Mutating an antibody Fv against a staphylococcal YCII-related protein

The starting design was an antibody Fv that sat against a YCII-related domain-containing protein from Staphylococcus, mainly through its heavy-chain loops. None of these binders was made or tested; all structures and binding effects were predicted. Numbering runs sequentially along each chain.

Target: MTNYYIVKFVHTDLLGWQEHLEAHVKYLYQLTTKGYLAISGPIENEDEQRKEAYLILKADNEQKLQTLLENDPYWYEGLVAEYTVEEWKPMFGDLNNLTINRPF

Starting design: VH: QVQLVQSGAEVKKPGASVKVSCKASGYSFIFRNIHWVRQAPGQGLEWMGYISPLFRTIKYNEKFKGKATMTSDTSASTAYMELSSLRSDDTAVYYCARSRIAPGSAFDYWGQGTTVTVSS VL: DIVMTQSPSTLSASVGDRVTITCKASQSISKSLAWYQQKPGKAPKLLISDASGLFSGVPSRFSGSGSGTEFTLTISSLQPDDFATYFCQQYKNGRWTFGQGTKLEIK

Computed backbone of the complex, before any changes:
């Protein structure tokens, strides 16, 4: 049984964000390969004091979701200043029809 | 050892174009931004724009929109800047320089510069 | 754009002197300021970022100070290798602008 979760991360320690960015990106690839990450991306904004991103995660339950979040380098390095988690049920749309801005 | 190595000097006629390369080594290319900076003979430094390889985003100084086109090739760890419709006042040294992706950062490493000379 | 004004334009000094170069911003940039050294025919080299943060490998005789609109670069005891042109740079508003430079010459 797979549930979907909309997760938002907010970062305000931008030096720390930069220092751990590569490790975070590698973790996101691991999650993608293992089927836990459906899609993610940064939120564009003009505030130079914040970085924000959404992650759409797949997990059997909230306990598994929490484990996925806690294993993120941004989480265990204390760089998630704020976050939200909402369970939702996808009903309409076509993710295969999205343009994904892949860096590689 | 972080290093940015640029392509060699170019001599061009008015109306031509030129593409300058900036090959990065000593760090993971996509996790830093690459800026381009112009220095006309005997003049100061002028920021032209940057490319962010991780996000595949580009920000131009408005002065150079339409003149400069910035691209990158992640597999070659190389950034490019093409200048079109060259005029004599495009004669300058063009530098690439690296910054953090996080906003509000200085340029910690610079390429050696590429001299572009535009003459009739 | 934020205009960066350096003074003086040219400074003559002797080895061993203490020198100070000033950079003024047209509006507050907090501490978002860097200093660069450039020798003829060479790329600029970063000396100081964030107004006072000394870059790795830069000699401790270089120091920076200031916040808001006024900033200084100080060389406490001038060495022969320090004769060069110095630029300040602001990066507050997602744009990068440079001062016109200060040429430091041997007296």
């Amino acid at each position: 049984m797979t549930n979907y979760y909309i997760v938002k991360f907010v970062h305000t320690d931008l030096l720390g964000w930069q220092e751990h960015l590569e490790a975070h990106v590698k973790y996101l690839y691991q999650l993608t390969t293992k089927g836990y990450l459906a899609i993610s991306g940064p939120i564009e904004n003009e505030d130079e004091q914040r970085k924000e991103a959404y992650l759409i995660l797949k997990a059997d339950n909230e306990q598994k979701l929490q484990t996925l979040l806690e294993n993120d380098p941004y989480w265990y390095e204390g760089l998630v200043a704020e976050y939200t988690v909402e369970e939702w049920k996808p009903m309409f749309g076509d993710l295969n029809n999205l343009t994904i801005n892949r860096p590689f | 050892q972080v290093q940015l190595v640029q392509s060699g000097a170019e001599v061009k006629k008015p109306g031509a174009s030129v593409k300058v390369s900036c090959k990065a080594s000593g760090y993971s290319f996509i996790f830093r931004n690459i800026h381009w900076v112009r220095q006309a003979p005997g003049q100061g430094l002028e920021w032209m724009g940057y490319i962010s390889p991780l996000f595949r985003t580009i920000k131009y100084n408005e002065k150079f929109k339409g003149k400069a086109t910035m691209t990158s090739d992640t597999s070659a760890s190389t950034a490019y800047m093409e200048l079109s419709s060259l005029r004599s006042d495009d004669t300058a040294v063009y530098y690439c320089a690296r910054s953090r992706i996080a906003p509000g950062s200085a340029f910690d490493y610079w390429g050696q510069g590429t001299t572009v000379t535009v003459s009739s | 754009d934020i205009v960066m004004t350096q003074s003086p334009s040219t400074l003559s000094a002797s080895v061993g002197d203490r020198v100070t170069i000033t950079c003024k911003a047209s509006q507050s940039i907090s501490k978002s300021l860097a200093w660069y050294q450039q020798k003829p025919g060479k790329a600029p080299k970063l000396l100081i970022s964030d107004a006072s943060g000394l870059f790795s490998g830069v000699p401790s005789r270089f120091s920076g100070s200031g916040s808001g609109t006024e900033f200084t670069l100080t060389i406490s005891s001038l060495q022969p290798d320090d004769f060069a042109t110095y630029f300040c740079q602001q990066y507050k508003n997602g744009r990068w602008t440079f001062g016109q430079g200060t040429k430091l010459e041997i007296k």

In CDR-H1, heavy F31 lay against target helix residues L21, E22 and V25, while heavy I30 met target P103. In CDR-H2, heavy L54 bridged target L21 and P103, heavy F55 covered target W17 and P42, and heavy R56 reached the target's C-terminal loop. Heavy residues 100 to 103 of CDR-H3 gathered around target L14, L15, W17 and Q18. Target Q18 formed hydrogen bonds with the backbones of heavy F31, I101 and A102, and target E48 with that of light G94.

1. The first candidate carried heavy T57H and was predicted to bind far more weakly. The CDR-H2 threonine had made no stable target contact, yet with histidine the Fv could not be placed reliably. The contacts did not explain this, although the bulkier ring may have disturbed the loop.

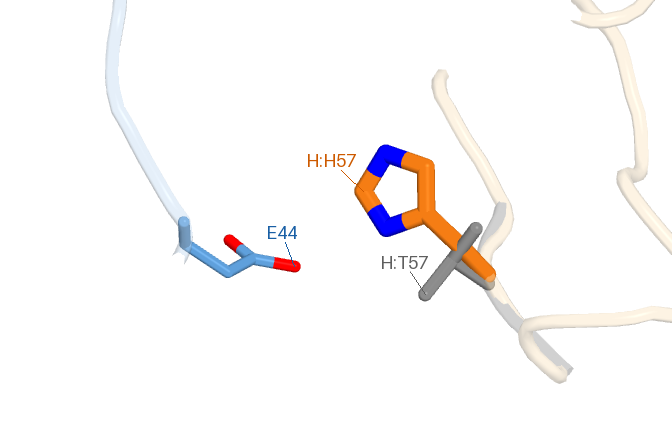
Heavy T57H is overlaid on the parent's pose near target E44, with the old side chain gray, the new one orange and the target blue. These views use one predicted model apiece and draw its polar contacts as dashes; the text follows the consensus of the predictions, so the two can differ.

2. With heavy S28G and F31I, the modelled association seemed to deteriorate sharply. In the parent, heavy S28 only grazed target E22, whereas heavy F31 spread across the helix. The candidate had no dependable pose. Isoleucine may have been a poor substitute for the broad ring, or glycine may have loosened CDR-H1.

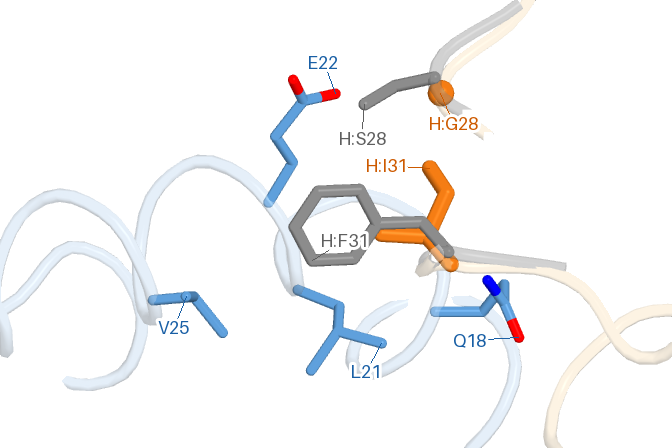
Heavy F31I and S28G are overlaid on the parent's pose beside target Q18, L21, E22 and V25.

3. Heavy A102S, compared with the parent, produced much looser predicted binding. The alanine had rested against target L14 and W17 while its backbone bonded to target Q18. With serine, no convincing pose emerged, perhaps because a hydroxyl was costly to bury against these nonpolar side chains.

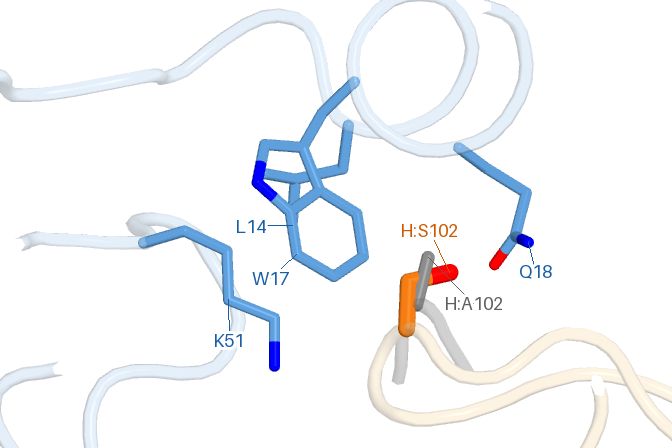
Heavy A102S is overlaid on the parent's pose among target L14, W17, Q18 and K51.

4. Heavy P53V, placed in the parent, shifted predicted binding unfavorably. The proline had brushed target P103, and valine made no lasting contact. So small a loss suggested that proline mattered mainly by shaping CDR-H2 for its neighbors, heavy L54 and F55.

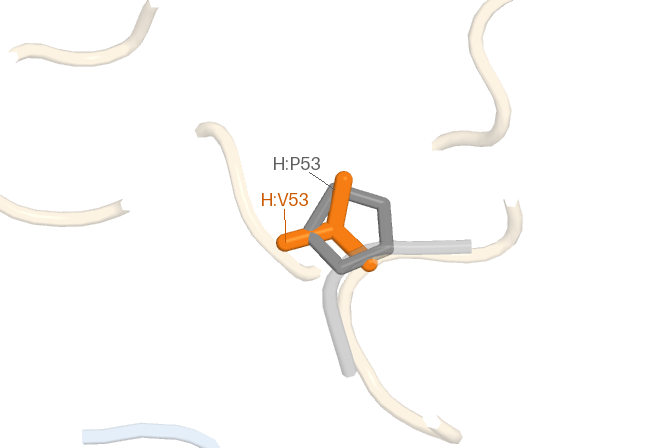
Heavy P53V is shown with no target residue close enough to draw.

5. For heavy R32Y, the prediction was enhanced binding. Both arginine and tyrosine only skimmed target Q18, so direct contact did not account for the gain. The ring may have supported CDR-H1 beside heavy F31. This candidate became the parent. In its model, heavy P103 leaned on target L15 and no longer on target E48, which light G94 now touched only faintly.

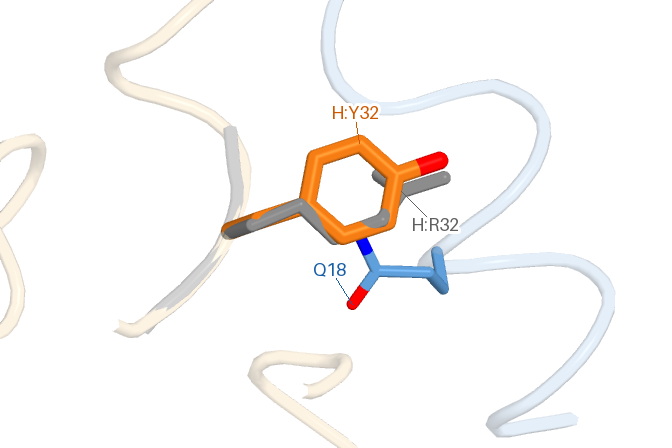
Heavy R32Y is shown beside target Q18.

6. With light S30G and G94K, the computed association appeared to weaken. Light position 30, in CDR-L1, made no steady contact before or after. In CDR-L3, the lysine merely grazed target E48, as glycine had, so the opposite charges formed no salt bridge. Heavy P103 also lost its contact with target L15.

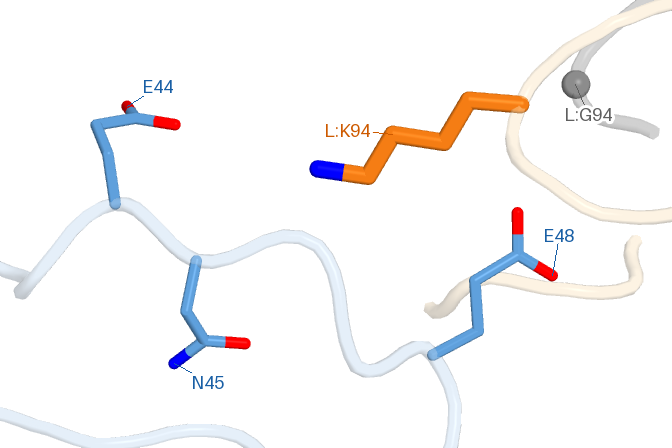
Light G94K is shown with target E44, N45 and E48.

7. Heavy R100P and I101L gave looser predicted binding than the parent. Leucine preserved isoleucine's contact with target W17 and its backbone bond to target Q18. Proline still met target Q18 but lacked arginine's reach to target L15, and heavy P103 traded target L15 for E48. Uncovering that leucine was a plausible cost, though the mutations were not separated.

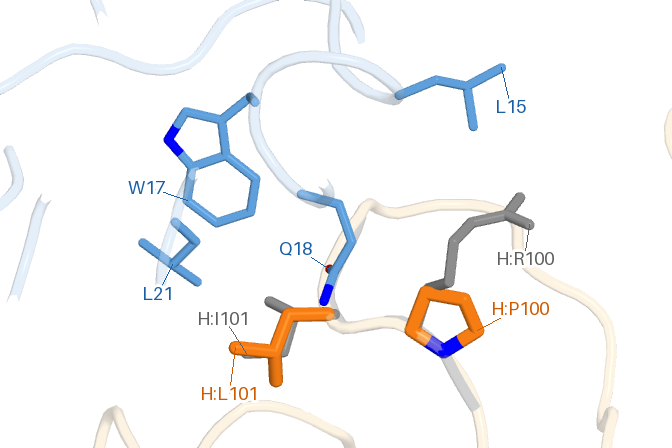
Heavy I101L and R100P are shown with target L15, W17, Q18 and L21.

8. Heavy F55Y and light Y91S, introduced into the parent, moved predicted binding in an unfavorable direction. The new tyrosine retained phenylalanine's contact with target P42 but not W17. Heavy A102 also left target W17, and heavy P103 exchanged target L15 for E48. The added hydroxyl may have suited this nonpolar patch poorly. Light position 91 had no stable target contact in either form, but shrinking it could have removed internal support.

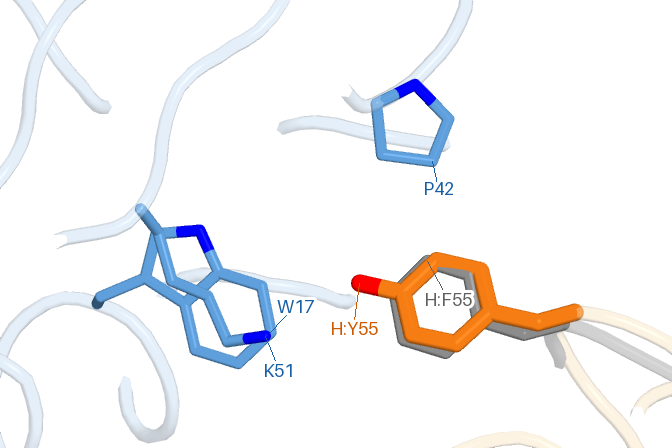
Heavy F55Y is shown with target W17, P42 and K51.

9. The candidate with heavy R56Y and R100K was predicted to bind less well. Tyrosine kept arginine's contact with target N101 and its hydrogen bond to the backbone of target R102, and added packing against that residue. Lysine met target Q18 but missed L15, as proline had. Heavy A102 and P103 changed contacts as in candidate 8. The losses thus lay around CDR-H3, suggesting that positive charge alone could not replace heavy R100.

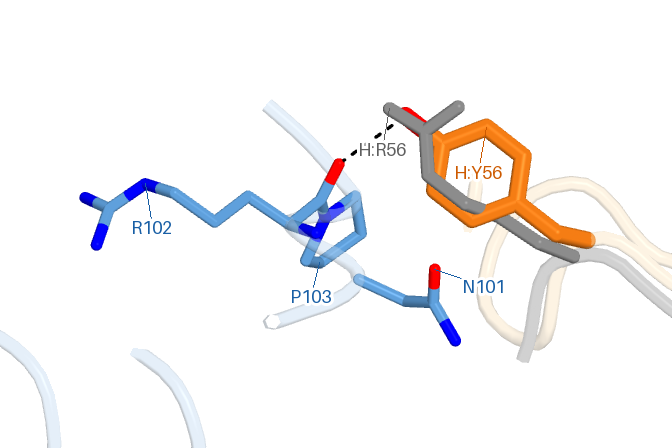
Heavy R56Y is shown with target N101, R102 and P103.

10. With heavy I101L and light K92N, the modelled association seemed to deteriorate greatly. Leucine again kept the contacts with target W17 and Q18, while asparagine gave up lysine's faint touch on target E48. Heavy A102 lost target W17, and heavy P103 lost target L15. Removing a positive charge near the glutamate may have contributed, but the contacts did not fully explain so large a decline.

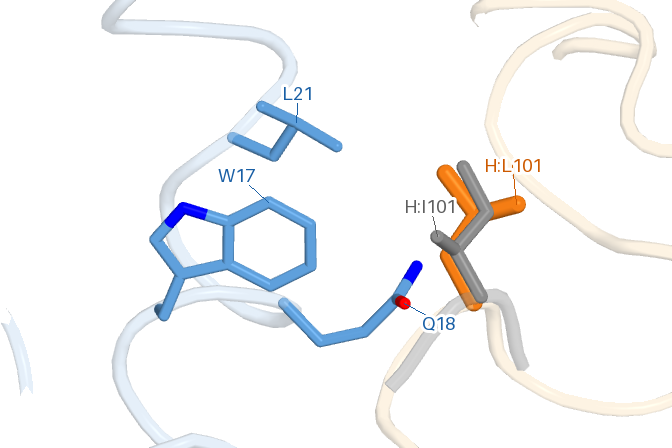
Heavy I101L is shown with target W17, Q18 and L21.

11. Heavy R56G produced far looser predicted binding than the parent. Glycine scarcely reached target N101, and the hydrogen bond to the backbone of target R102 disappeared. Farther away, heavy R100 and P103 lost target L15 and heavy A102 lost target W17, although heavy P103 gained target E48. This single mutation suggested that the long arginine side chain tethered the target's C-terminal loop and helped seat the whole Fv.

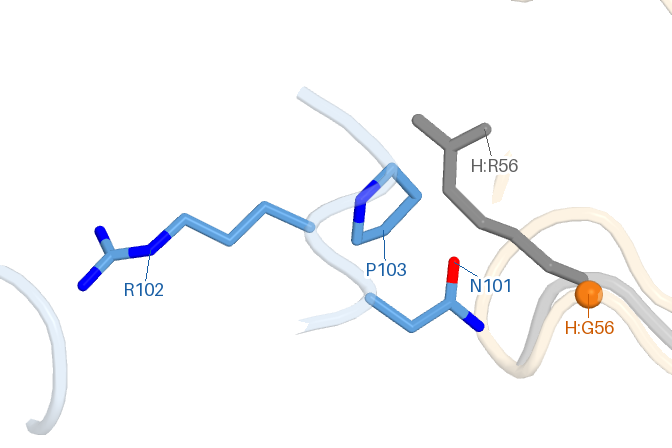
Heavy R56G is shown with target N101, R102 and P103.

12. Light G94K, placed alone in the parent, shifted computed binding unfavorably. Like glycine, the lysine only brushed target E48, and heavy P103 again lost target L15. The setback seen in candidate 6 therefore did not require light S30G. A nearby opposite charge was apparently of little use without a close pairing.

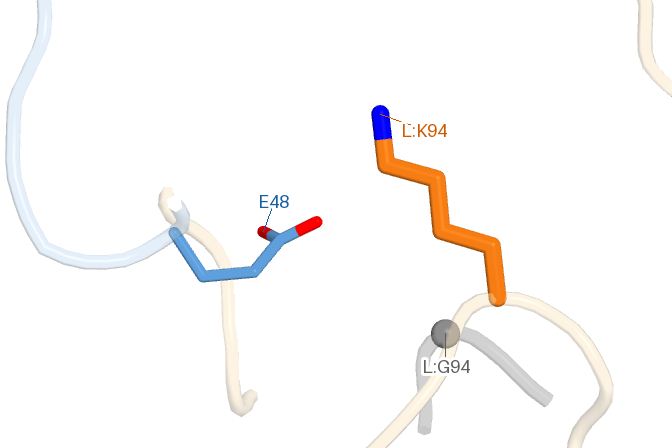
Light G94K is shown beside target E48.

13. For heavy G104P together with light G94K, the prediction was stronger binding. Heavy G104 had made no steady contact, and proline touched target E48 only lightly. Light K94, however, now lay against that glutamate and formed a salt bridge, despite the like charge of target K51 nearby. Since the lysine alone had been unfavorable, proline may have stiffened CDR-H3 in a shape that let the charges pair. Proline was not examined alone, so the lysine's share of the gain remained unknown. Both mutations joined heavy R32Y in the new parent.

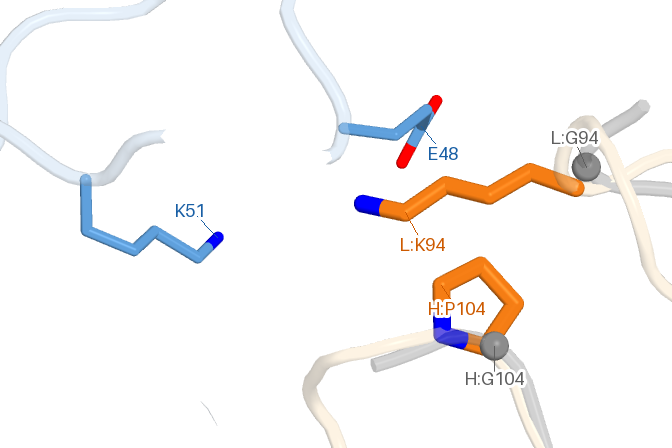
Light G94K and heavy G104P are shown with target E48 and K51.

14. With heavy F31R and F55I, the predicted association appeared to weaken severely, and no reliable pose remained. The first ring had covered target L21, E22 and V25, and the second target W17 and P42. Arginine might in principle have paired with the glutamate, but removing both aromatic surfaces probably sacrificed too much nonpolar packing.

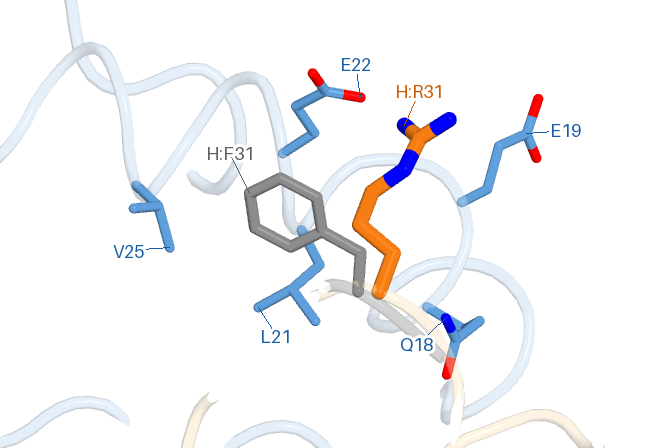
Heavy F31R is overlaid on the parent's pose beside target Q18, E19, L21, E22 and V25.

15. Heavy A102F and P103L, compared with the parent, gave much looser computed binding. Phenylalanine kept alanine's contacts and added target L14, while leucine met target L14 and L15 as proline had. Elsewhere, heavy F31 lost its backbone bond to target Q18, and heavy I101 lost target W17. Light K94 was no longer near target K51, but any relief from repulsion did not compensate. The larger side chains may have pushed neighboring residues out of place.

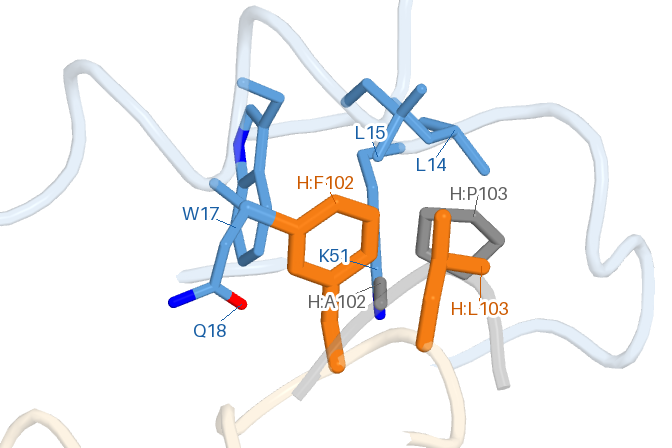
Heavy A102F and P103L are shown with target L14, L15, W17, Q18 and K51.

The best design was candidate 13, carrying heavy R32Y, heavy G104P and light G94K. It was predicted to bind far better than the starting design, and its interface was modelled with confidence.

Final design: VH: QVQLVQSGAEVKKPGASVKVSCKASGYSFIFYNIHWVRQAPGQGLEWMGYISPLFRTIKYNEKFKGKATMTSDTSASTAYMELSSLRSDDTAVYYCARSRIAPPSAFDYWGQGTTVTVSS VL: DIVMTQSPSTLSASVGDRVTITCKASQSISKSLAWYQQKPGKAPKLLISDASGLFSGVPSRFSGSGSGTEFTLTISSLQPDDFATYFCQQYKNKRWTFGQGTKLEIK

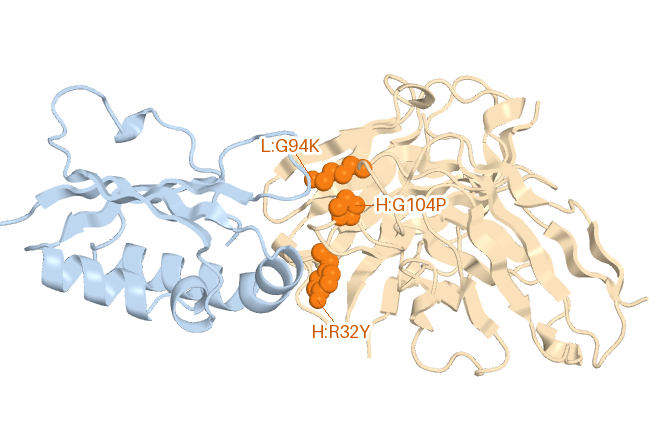
The final complex is shown with the target pale blue, the binder pale orange and the mutated side chains as orange spheres.

Against this target, the predictions favored nonpolar cover for the helix and its surroundings: phenylalanine at heavy 31 over target L21 and V25, phenylalanine at heavy 55 over target W17 and P42, and aliphatic heavy I30 and L54 against target P103. They favored a compact CDR-H3 tip, with heavy I101 and A102 against target W17, heavy P103 against target L14 and L15, and the backbone bonds to target Q18 intact. Polar side chains completed the interface, with heavy S28 bonding to target E22, heavy R56 holding the backbone of target R102, and the long heavy R100 spanning target L15 and Q18.

Tyrosine was preferred to arginine at heavy 32, while lysine at light 94, facing target E48, was favored only alongside proline at heavy 104. The predictions argued against replacing the two phenylalanines, adding polarity or bulk to the CDR-H3 tip, removing the side chain at heavy 56, or assuming that heavy P53 and T57 were free to vary because they made so little contact.